Biochemist: The target is the lactose/cellobiose-specific IIB subunit of a phosphotransferase system from Clostridia.

Target sequence: MRSNGKRVVLVACGTGIATSTVVAERVKKIIEENAINADVVQCKMSEVASRENEADLLVTTSILPKTYKIPVVNAMGYLTGMGVEKLDQQILDYLTLKNSEVKKSNG

Starting minibinder: SSYERISEFKYYLDKFKDWFEENYGELSEDQRRTLSIIRDNLEKNYRAFLSGDYYEEEVREAIDFLKSLLEQLMN

Predicted structure:
């Protein structure tokens, strides 16, 4: 999370920018409609590991071979049109207060 | 090999294209539009793969994507 409280959502898909743009546009719509303080950043799947420290949520359509430090949502439903409402709610839940880990503070 | 992986990608691409053609009339307008974008993108990927204009991980990522896509569409 950025110092101004702005959250960062990584969007990554395995087939290139056109496909990840479809997913990213849906996430941006959720952010706008709910007035959430967040940005969407698209990247390649190979870049996710190096970027995850910058991000608060990963939204992806790929099968993940490992666990990441941030929450992960599989968004294939945005491409298939199946389960869209549940996906919307899942993303919204991560971007508001639920699972924020904003202060996992683990510190 | 690269040839074997590109052939695997083509196999799944053809499965998706056949499914999409067969089911087109039963899909919503939004599904048709989105899946058409995906099909066009995957076809572009295939042409790049055939011409050698790709990084190795791109083929594997595209295969994984297609498998996941088909699993949802066919289940």
């Amino acid at each position: 999370m950025r110092s101004n409280g702005k959250r960062v959502v990584l969007v990554a898909c395995g087939t290139g920018i056109a496909t990840s743009t479809v997913v990213a546009e849906r996430v941006k719509k959720i952010i706008e409609e709910n007035a959430i303080n967040a940005d969407v950043v698209q990247c390649k799947m190979s870049e996710v590991a190096s970027r995850e420290n910058e991000a608060d949520l990963l939204v992806t359509t790929s099968i993940l071979p490992k666990t990441y430090k941030i929450p992960v949502v599989n968004a294939m439903g945005y491409l298939t049109g199946m389960g869209v409402e549940k996906l919307d709610q899942q993303i919204l839940d991560y971007l508001t207060l639920k699972n924020s880990e904003v202060k996992k503070s683990n510190g | 090999s690269s040839y074997e992986r590109i052939s695997e990608f083509k196999y799944y691409l053809d499965k998706f294209k056949d499914w999409f053609e067969e089911n087109y009339g039963e899909l919503s307008e939004d599904q048709r539009r989105t899946l058409s974008i995906i099909r066009d993108n995957l076809e572009k990927n295939y042409r790049a793969f055939l011409s050698g204009d790709y990084y190795e991980e791109e083929v594997r990522e595209a295969i994984d994507f297609l498998k996941s896509l088909l699993e949802q569409l066919m289940n």

Structural biologist: All the structures and changes in binding here are computed, not measured.

Biochemist: The binder's Gln72, in helix 3, touches target Met76 and Thr80 and hydrogen-bonds to the latter. Is Gln72Ile likely to harm binding?

Structural biologist: Yes, it is predicted to be harmful. Isoleucine keeps both contacts but cannot make the hydrogen bond, which probably explains the loss. The starting design remains our reference, the best so far.

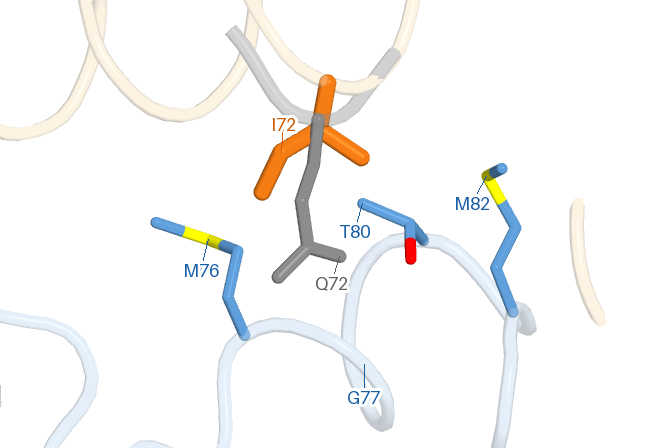
Gln72Ile near target Met76 and Thr80, with the old side chain gray, the new one orange and target residues blue. Each close-up shows one of several predicted models, with close polar atoms joined by dashes; the text goes by what most predictions agree on, which may be fewer bonds.

Biochemist: Our Gln31, in helix 2, hydrogen-bonds to the backbone of target Thr80. Would Gln31Ala outcompete the reference?

Structural biologist: No, it is expected to lose badly. Alanine hardly reaches Thr80, and our Gln72 stops packing there too. A methyl group seems too short for this position.

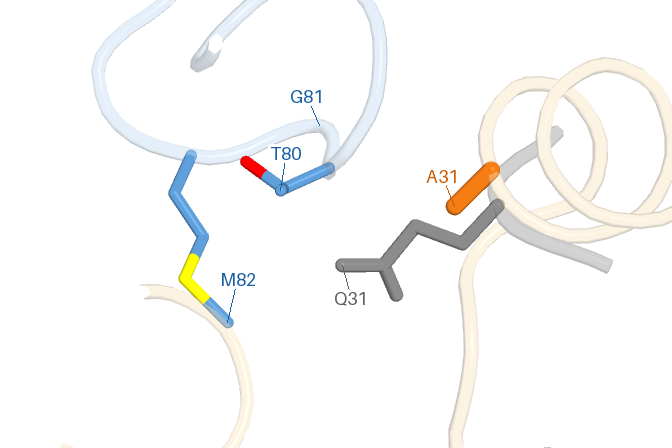
Gln31Ala with target Thr80, Gly81 and Met82.

Biochemist: Our Leu42, in helix 2, rests on target Thr15, while Glu58, in helix 3, grazes target Gly14. How does Leu42Phe+Glu58Arg alter the interaction?

Structural biologist: The predicted interaction is greatly diminished. Phenylalanine still meets Thr15, arginine finds no lasting contact, and our Asn41 leaves target Ala18. This round cannot separate the two substitutions.

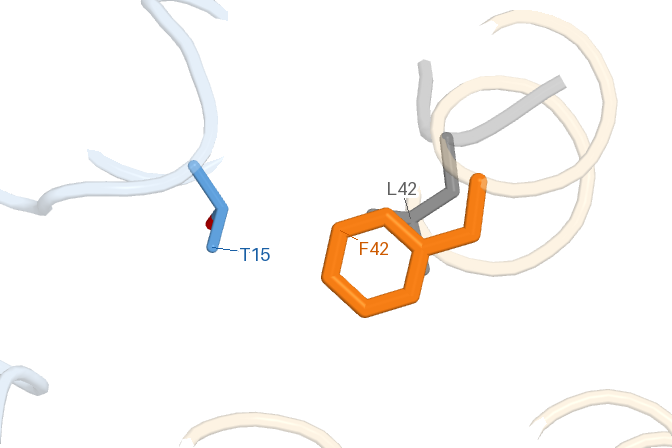
Leu42Phe beside target Thr15.

Biochemist: Then a quick check on Glu58Arg alone, at that edge by Gly14: gain, loss or wash?

Structural biologist: A large predicted loss, with no reliable bound arrangement. The charge reversal might be unwelcome near the target's Lys44, but that is conjecture.

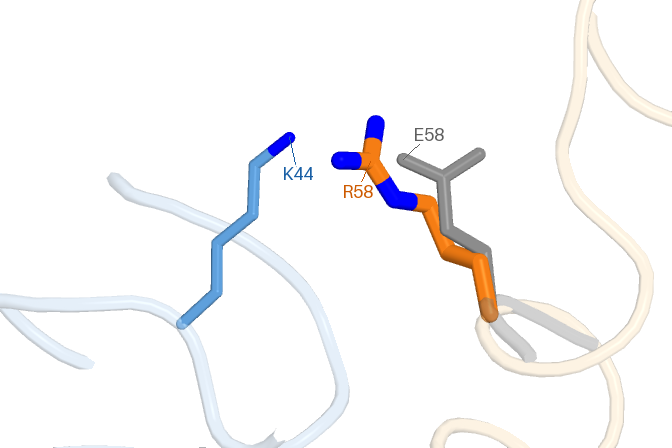
Glu58Arg laid onto the earlier design's pose, with target Lys44.

Biochemist: In our helix 3, Ala62 brushes target Gly14 and Thr15, and Leu69 lies against target Met76. Is Ala62Ile+Leu69Glu likely to hurt?

Structural biologist: Yes, severely, by prediction, and the binder's placement becomes uncertain. A carboxylate against methionine could be costly, though either substitution might contribute.

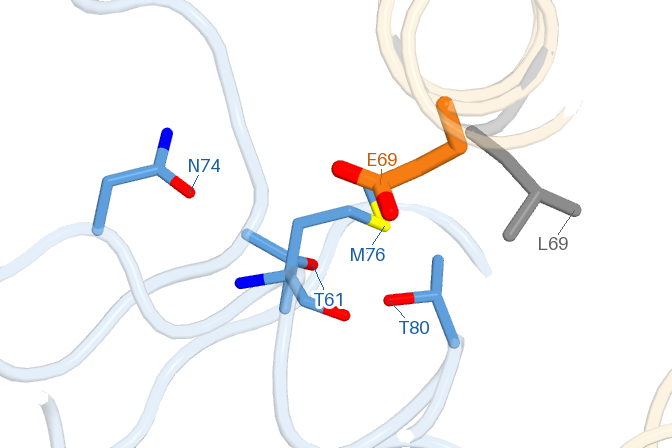
Leu69Glu laid onto the earlier design's pose, near target Thr61, Met76 and Thr80.

Biochemist: Would Leu42Phe by itself, at the contact with target Thr15, beat the reference?

Structural biologist: No, it is predicted to fall far behind. The ring keeps that contact and our Gln31 gains target Gly81, but our Asn41 loses its hydrogen bond to target Thr19, and our Phe65 loses its packing there. The extra bulk may shift the binder.

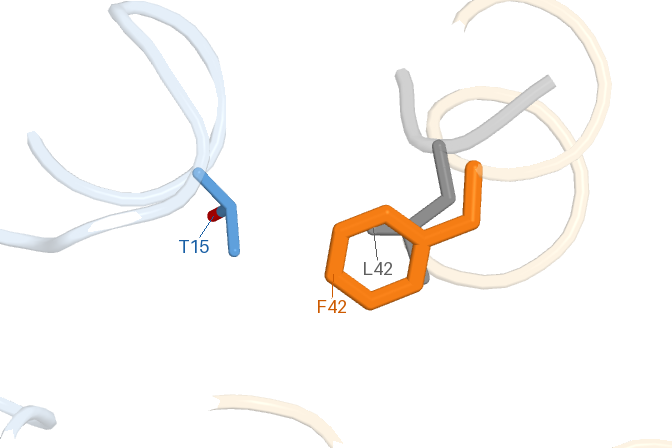
Leu42Phe with target Thr15.

Biochemist: Our Asn45, in helix 2, hydrogen-bonds to the backbone of target Thr15. What does Asn45Ile do to the interaction?

Structural biologist: It weakens it in the model. Isoleucine merely leans on Thr15, suggesting that this loop needs a polar partner here.

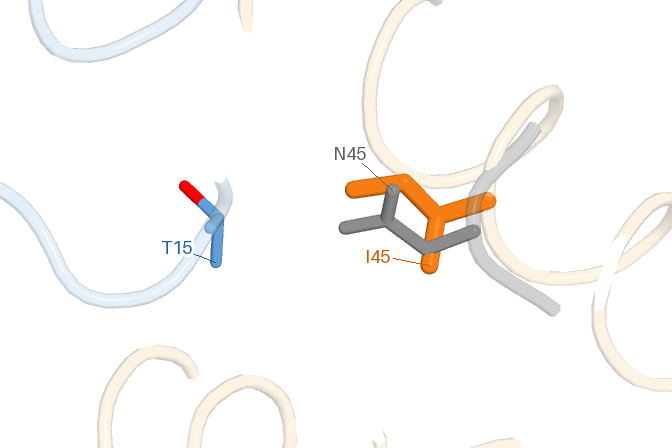
Asn45Ile beside target Thr15.

Biochemist: Take that same Asn45 with our Glu61, which sits against target Gly14 from helix 3. Asn45Asp+Glu61Ile: gain, loss or wash?

Structural biologist: A predicted gain, and this becomes the reference. Asp45 hydrogen-bonds to Thr15, and Ile61 covers Gly14 plus target Met45. Our Ile37, Asn41 and Phe65 also pick up target Ala18, Gly16 and Gly14, respectively. Keeping a polar partner while adding nonpolar packing plausibly helps, but neither substitution can take sole credit.

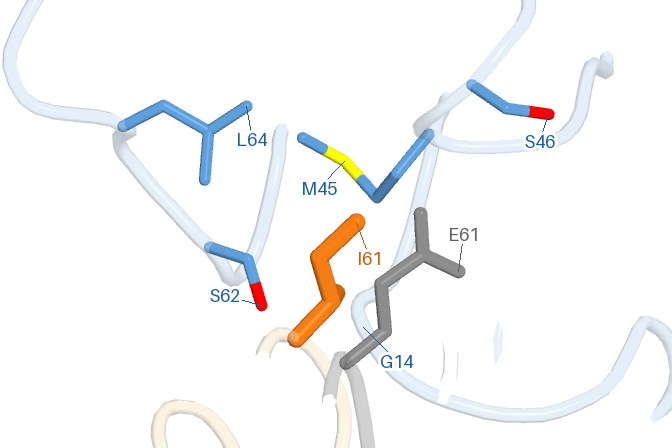
Glu61Ile near target Gly14, Met45 and Ser46.

Biochemist: Our Lys44 in helix 2 and Val59 in helix 3 have no stable target contacts. Is Lys44Arg+Val59Ile likely to be harmful?

Structural biologist: No, likely neutral. Neither conservative replacement engages the target, and although our Thr34 gains target Val22, the reference stays.

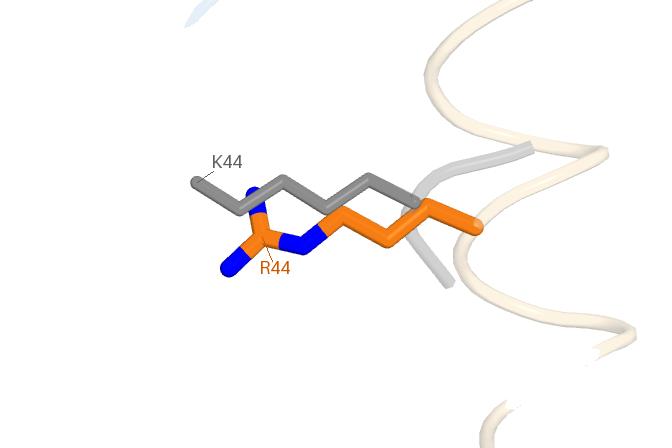
Lys44Arg, with no target residue close enough to draw.

Biochemist: Our Glu57, in helix 3, has no persistent target contact, while Leu69 meets target Met76. Would Glu57Lys+Leu69Trp outcompete the reference?

Structural biologist: No, it is expected to lose heavily, and no dependable binding mode emerges. Tryptophan may be too large there, but the charge reversal is not ruled out.

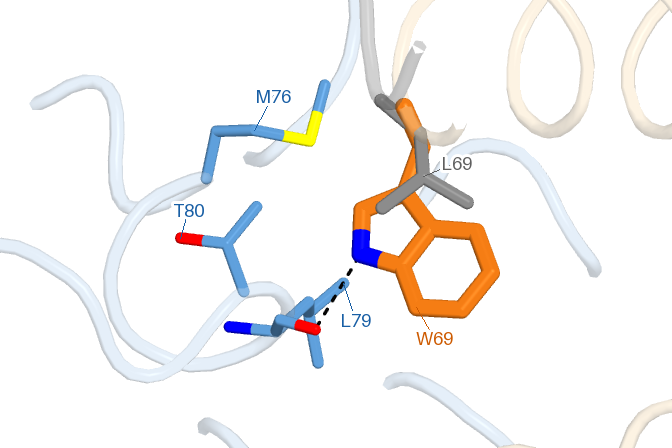
Leu69Trp with target Met76, Leu79 and Thr80.

Biochemist: Our Ser68, in helix 3, just skims target Met76. How does Ser68Asn change the interaction?

Structural biologist: It is predicted to diminish it. Asparagine only grazes Met76 and target Thr61. Perhaps the amide gives up water without finding a partner, but these faint contacts explain little.

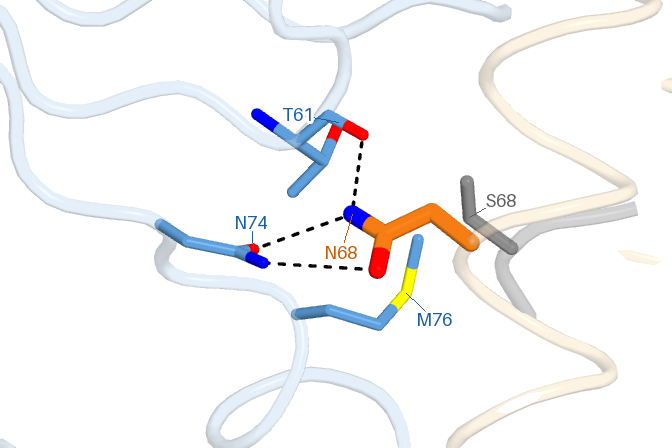
Ser68Asn near target Thr61, Asn74 and Met76.

Biochemist: Our Ile38, in helix 2, nestles against target Leu79. Ile38Val: gain, loss or wash?

Structural biologist: A computed gain, so Val38 joins the reference. It touches the same leucine. One less carbon may ease the fit, though the contacts show no cause.

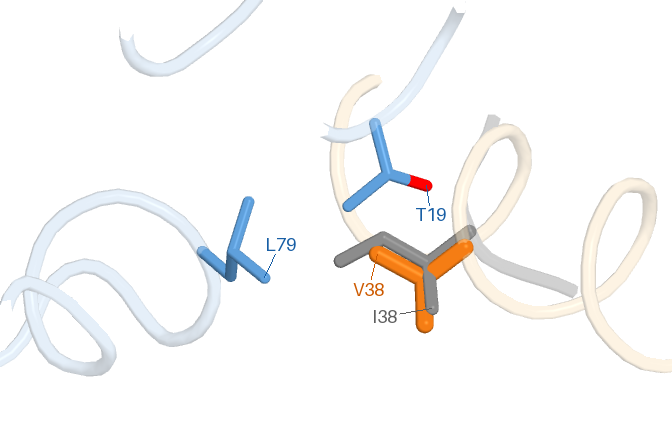
Ile38Val with target Thr19 and Leu79.

Biochemist: Back to our Gln31 and its bond to the target's Thr80 backbone. Is Gln31Asn likely to hurt?

Structural biologist: No, it looks neutral in the prediction. The shorter amide still makes that bond, and our Asn41 gains one to the backbone of target Ala18. Gln31 stays.

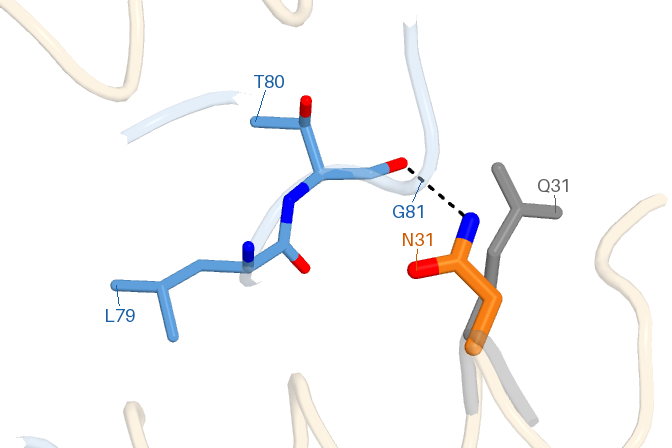
Gln31Asn near target Leu79, Thr80 and Gly81.

Biochemist: Would Leu69Ile, at our contact with target Met76, beat the reference?

Structural biologist: Plausibly not; they are modelled as evenly matched. Isoleucine reaches Met76 and target Thr80, and our Leu42 regains target Thr15. A similarly sized aliphatic group apparently serves as well, so Leu69 stays.

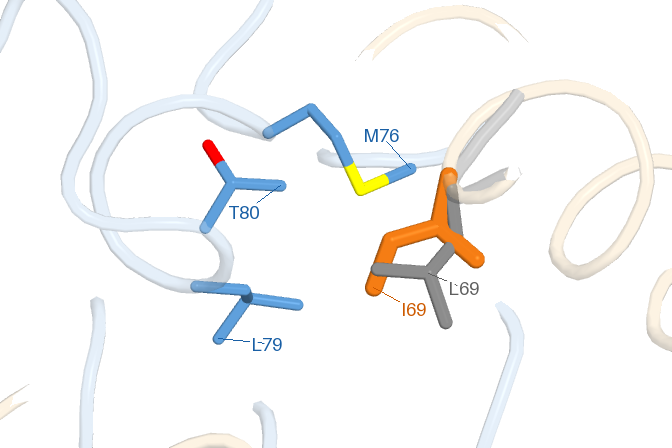
Leu69Ile with target Met76, Leu79 and Thr80.

Biochemist: Our Ala62 now only brushes target Gly14. How does Ala62Ile alone affect the interaction?

Structural biologist: The predicted interaction is essentially unaltered, and Ala62 stays. Isoleucine makes the same glancing contact. That points toward Leu69Glu as the trouble in the earlier pair, although the reference has changed since.

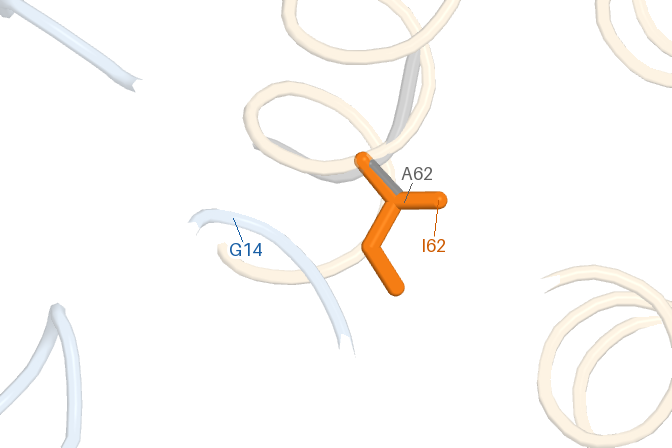
Ala62Ile beside target Gly14.

Biochemist: In the current reference, our Asn41 in helix 2 rests on target Gly16. Asn41Asp: gain, loss or wash?

Structural biologist: A predicted gain, and we carry it forward. Aspartate contacts Gly16 and target Ala18, and hydrogen-bonds to the backbones of Ala18 and target Thr19, as well as the Thr19 side chain. A target helix begins here, and its exposed backbone NH groups probably suit a carboxylate.

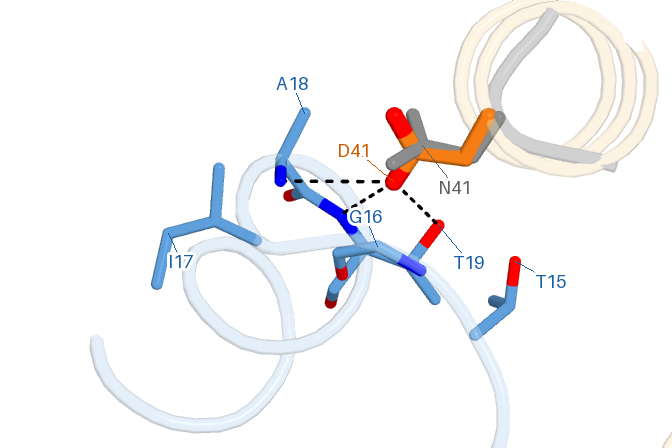
Asn41Asp with target Gly16, Ile17, Ala18 and Thr19.

Biochemist: Our Gln31 still bonds to the backbone of target Thr80. Is Gln31Met likely to be harmful?

Structural biologist: No, likely neutral, so glutamine stays. Methionine trades the hydrogen bond for packing on Thr80. Considering alanine and asparagine too, reaching that residue seems to matter more than how the contact is made.

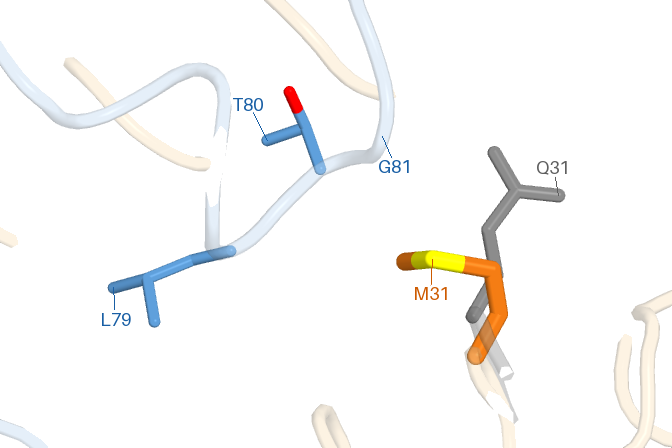
Gln31Met near target Leu79, Thr80 and Gly81.

Biochemist: Would Ser68Val, where our serine skims target Met76, outcompete the reference?

Structural biologist: Plausibly not; the prediction is about a tie, and Ser68 stays. Valine settles against target Ile63 and Met76, while our Glu57 gains target Ser46 and our Asp64 gains Ile63. Extra contacts need not improve a design.

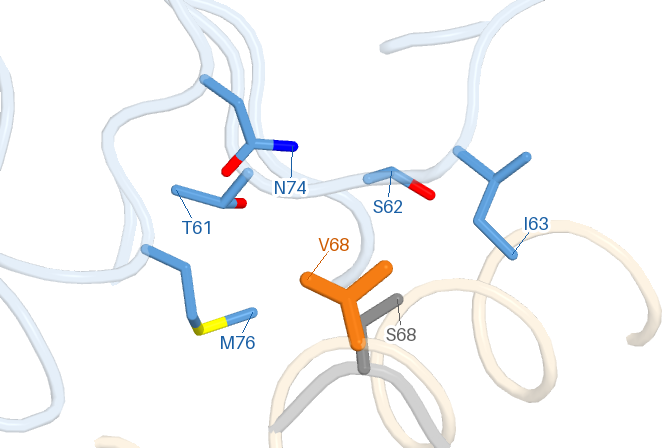
Ser68Val near target Thr61, Ile63 and Met76.

Biochemist: Which design is best overall?

Structural biologist: The one carrying Ile38Val+Asn41Asp+Asn45Asp+Glu61Ile. It is predicted to bind far better than the start, with a confidently modelled interface.

Final sequence: SSYERISEFKYYLDKFKDWFEENYGELSEDQRRTLSIVRDDLEKDYRAFLSGDYYEEEVRIAIDFLKSLLEQLMN

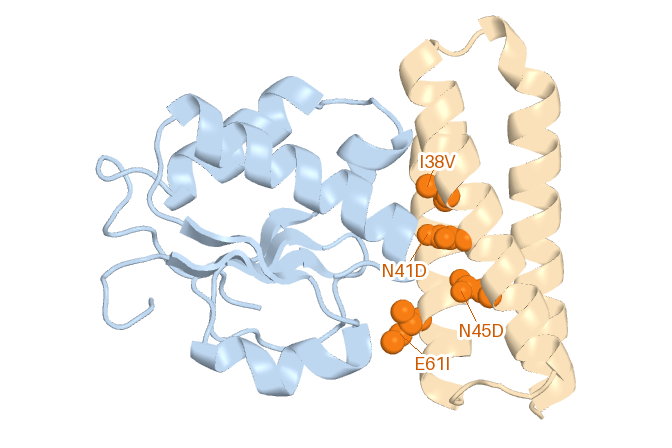
The final complex, with the target pale blue, the binder pale orange and the side chains that differ from the start as orange spheres.

Biochemist: So what does this target want from a binder?

Structural biologist: Around the target's stretch from Gly14 to Thr19, the predictions favor polar anchors: our Asp41 at the start of the target helix and Asp45 at Thr15. Our Ile61 adds nonpolar cover over target Gly14 and Met45, though its benefit appears only alongside Asp45, and our Ile37 covers target Ala18 and Val22.

At the target's Met76, Leu79 and Thr80, they favor snug, mostly nonpolar packing from our Thr34, Val38, Leu73 and leucine or isoleucine at 69. Our Phe65 bridges the two regions, though it is never varied. Target Thr80 also calls for a hydrogen-bonding partner such as our Gln72, and a side chain at binder position 31 long enough to reach it.

On the binder, the predictions argue against alanine at 31, phenylalanine at 42, arginine at 58, asparagine at 68, and isoleucine in place of the polar groups at 45 or 72. Charge or great bulk at 69 also looks risky, although that evidence comes only from paired substitutions.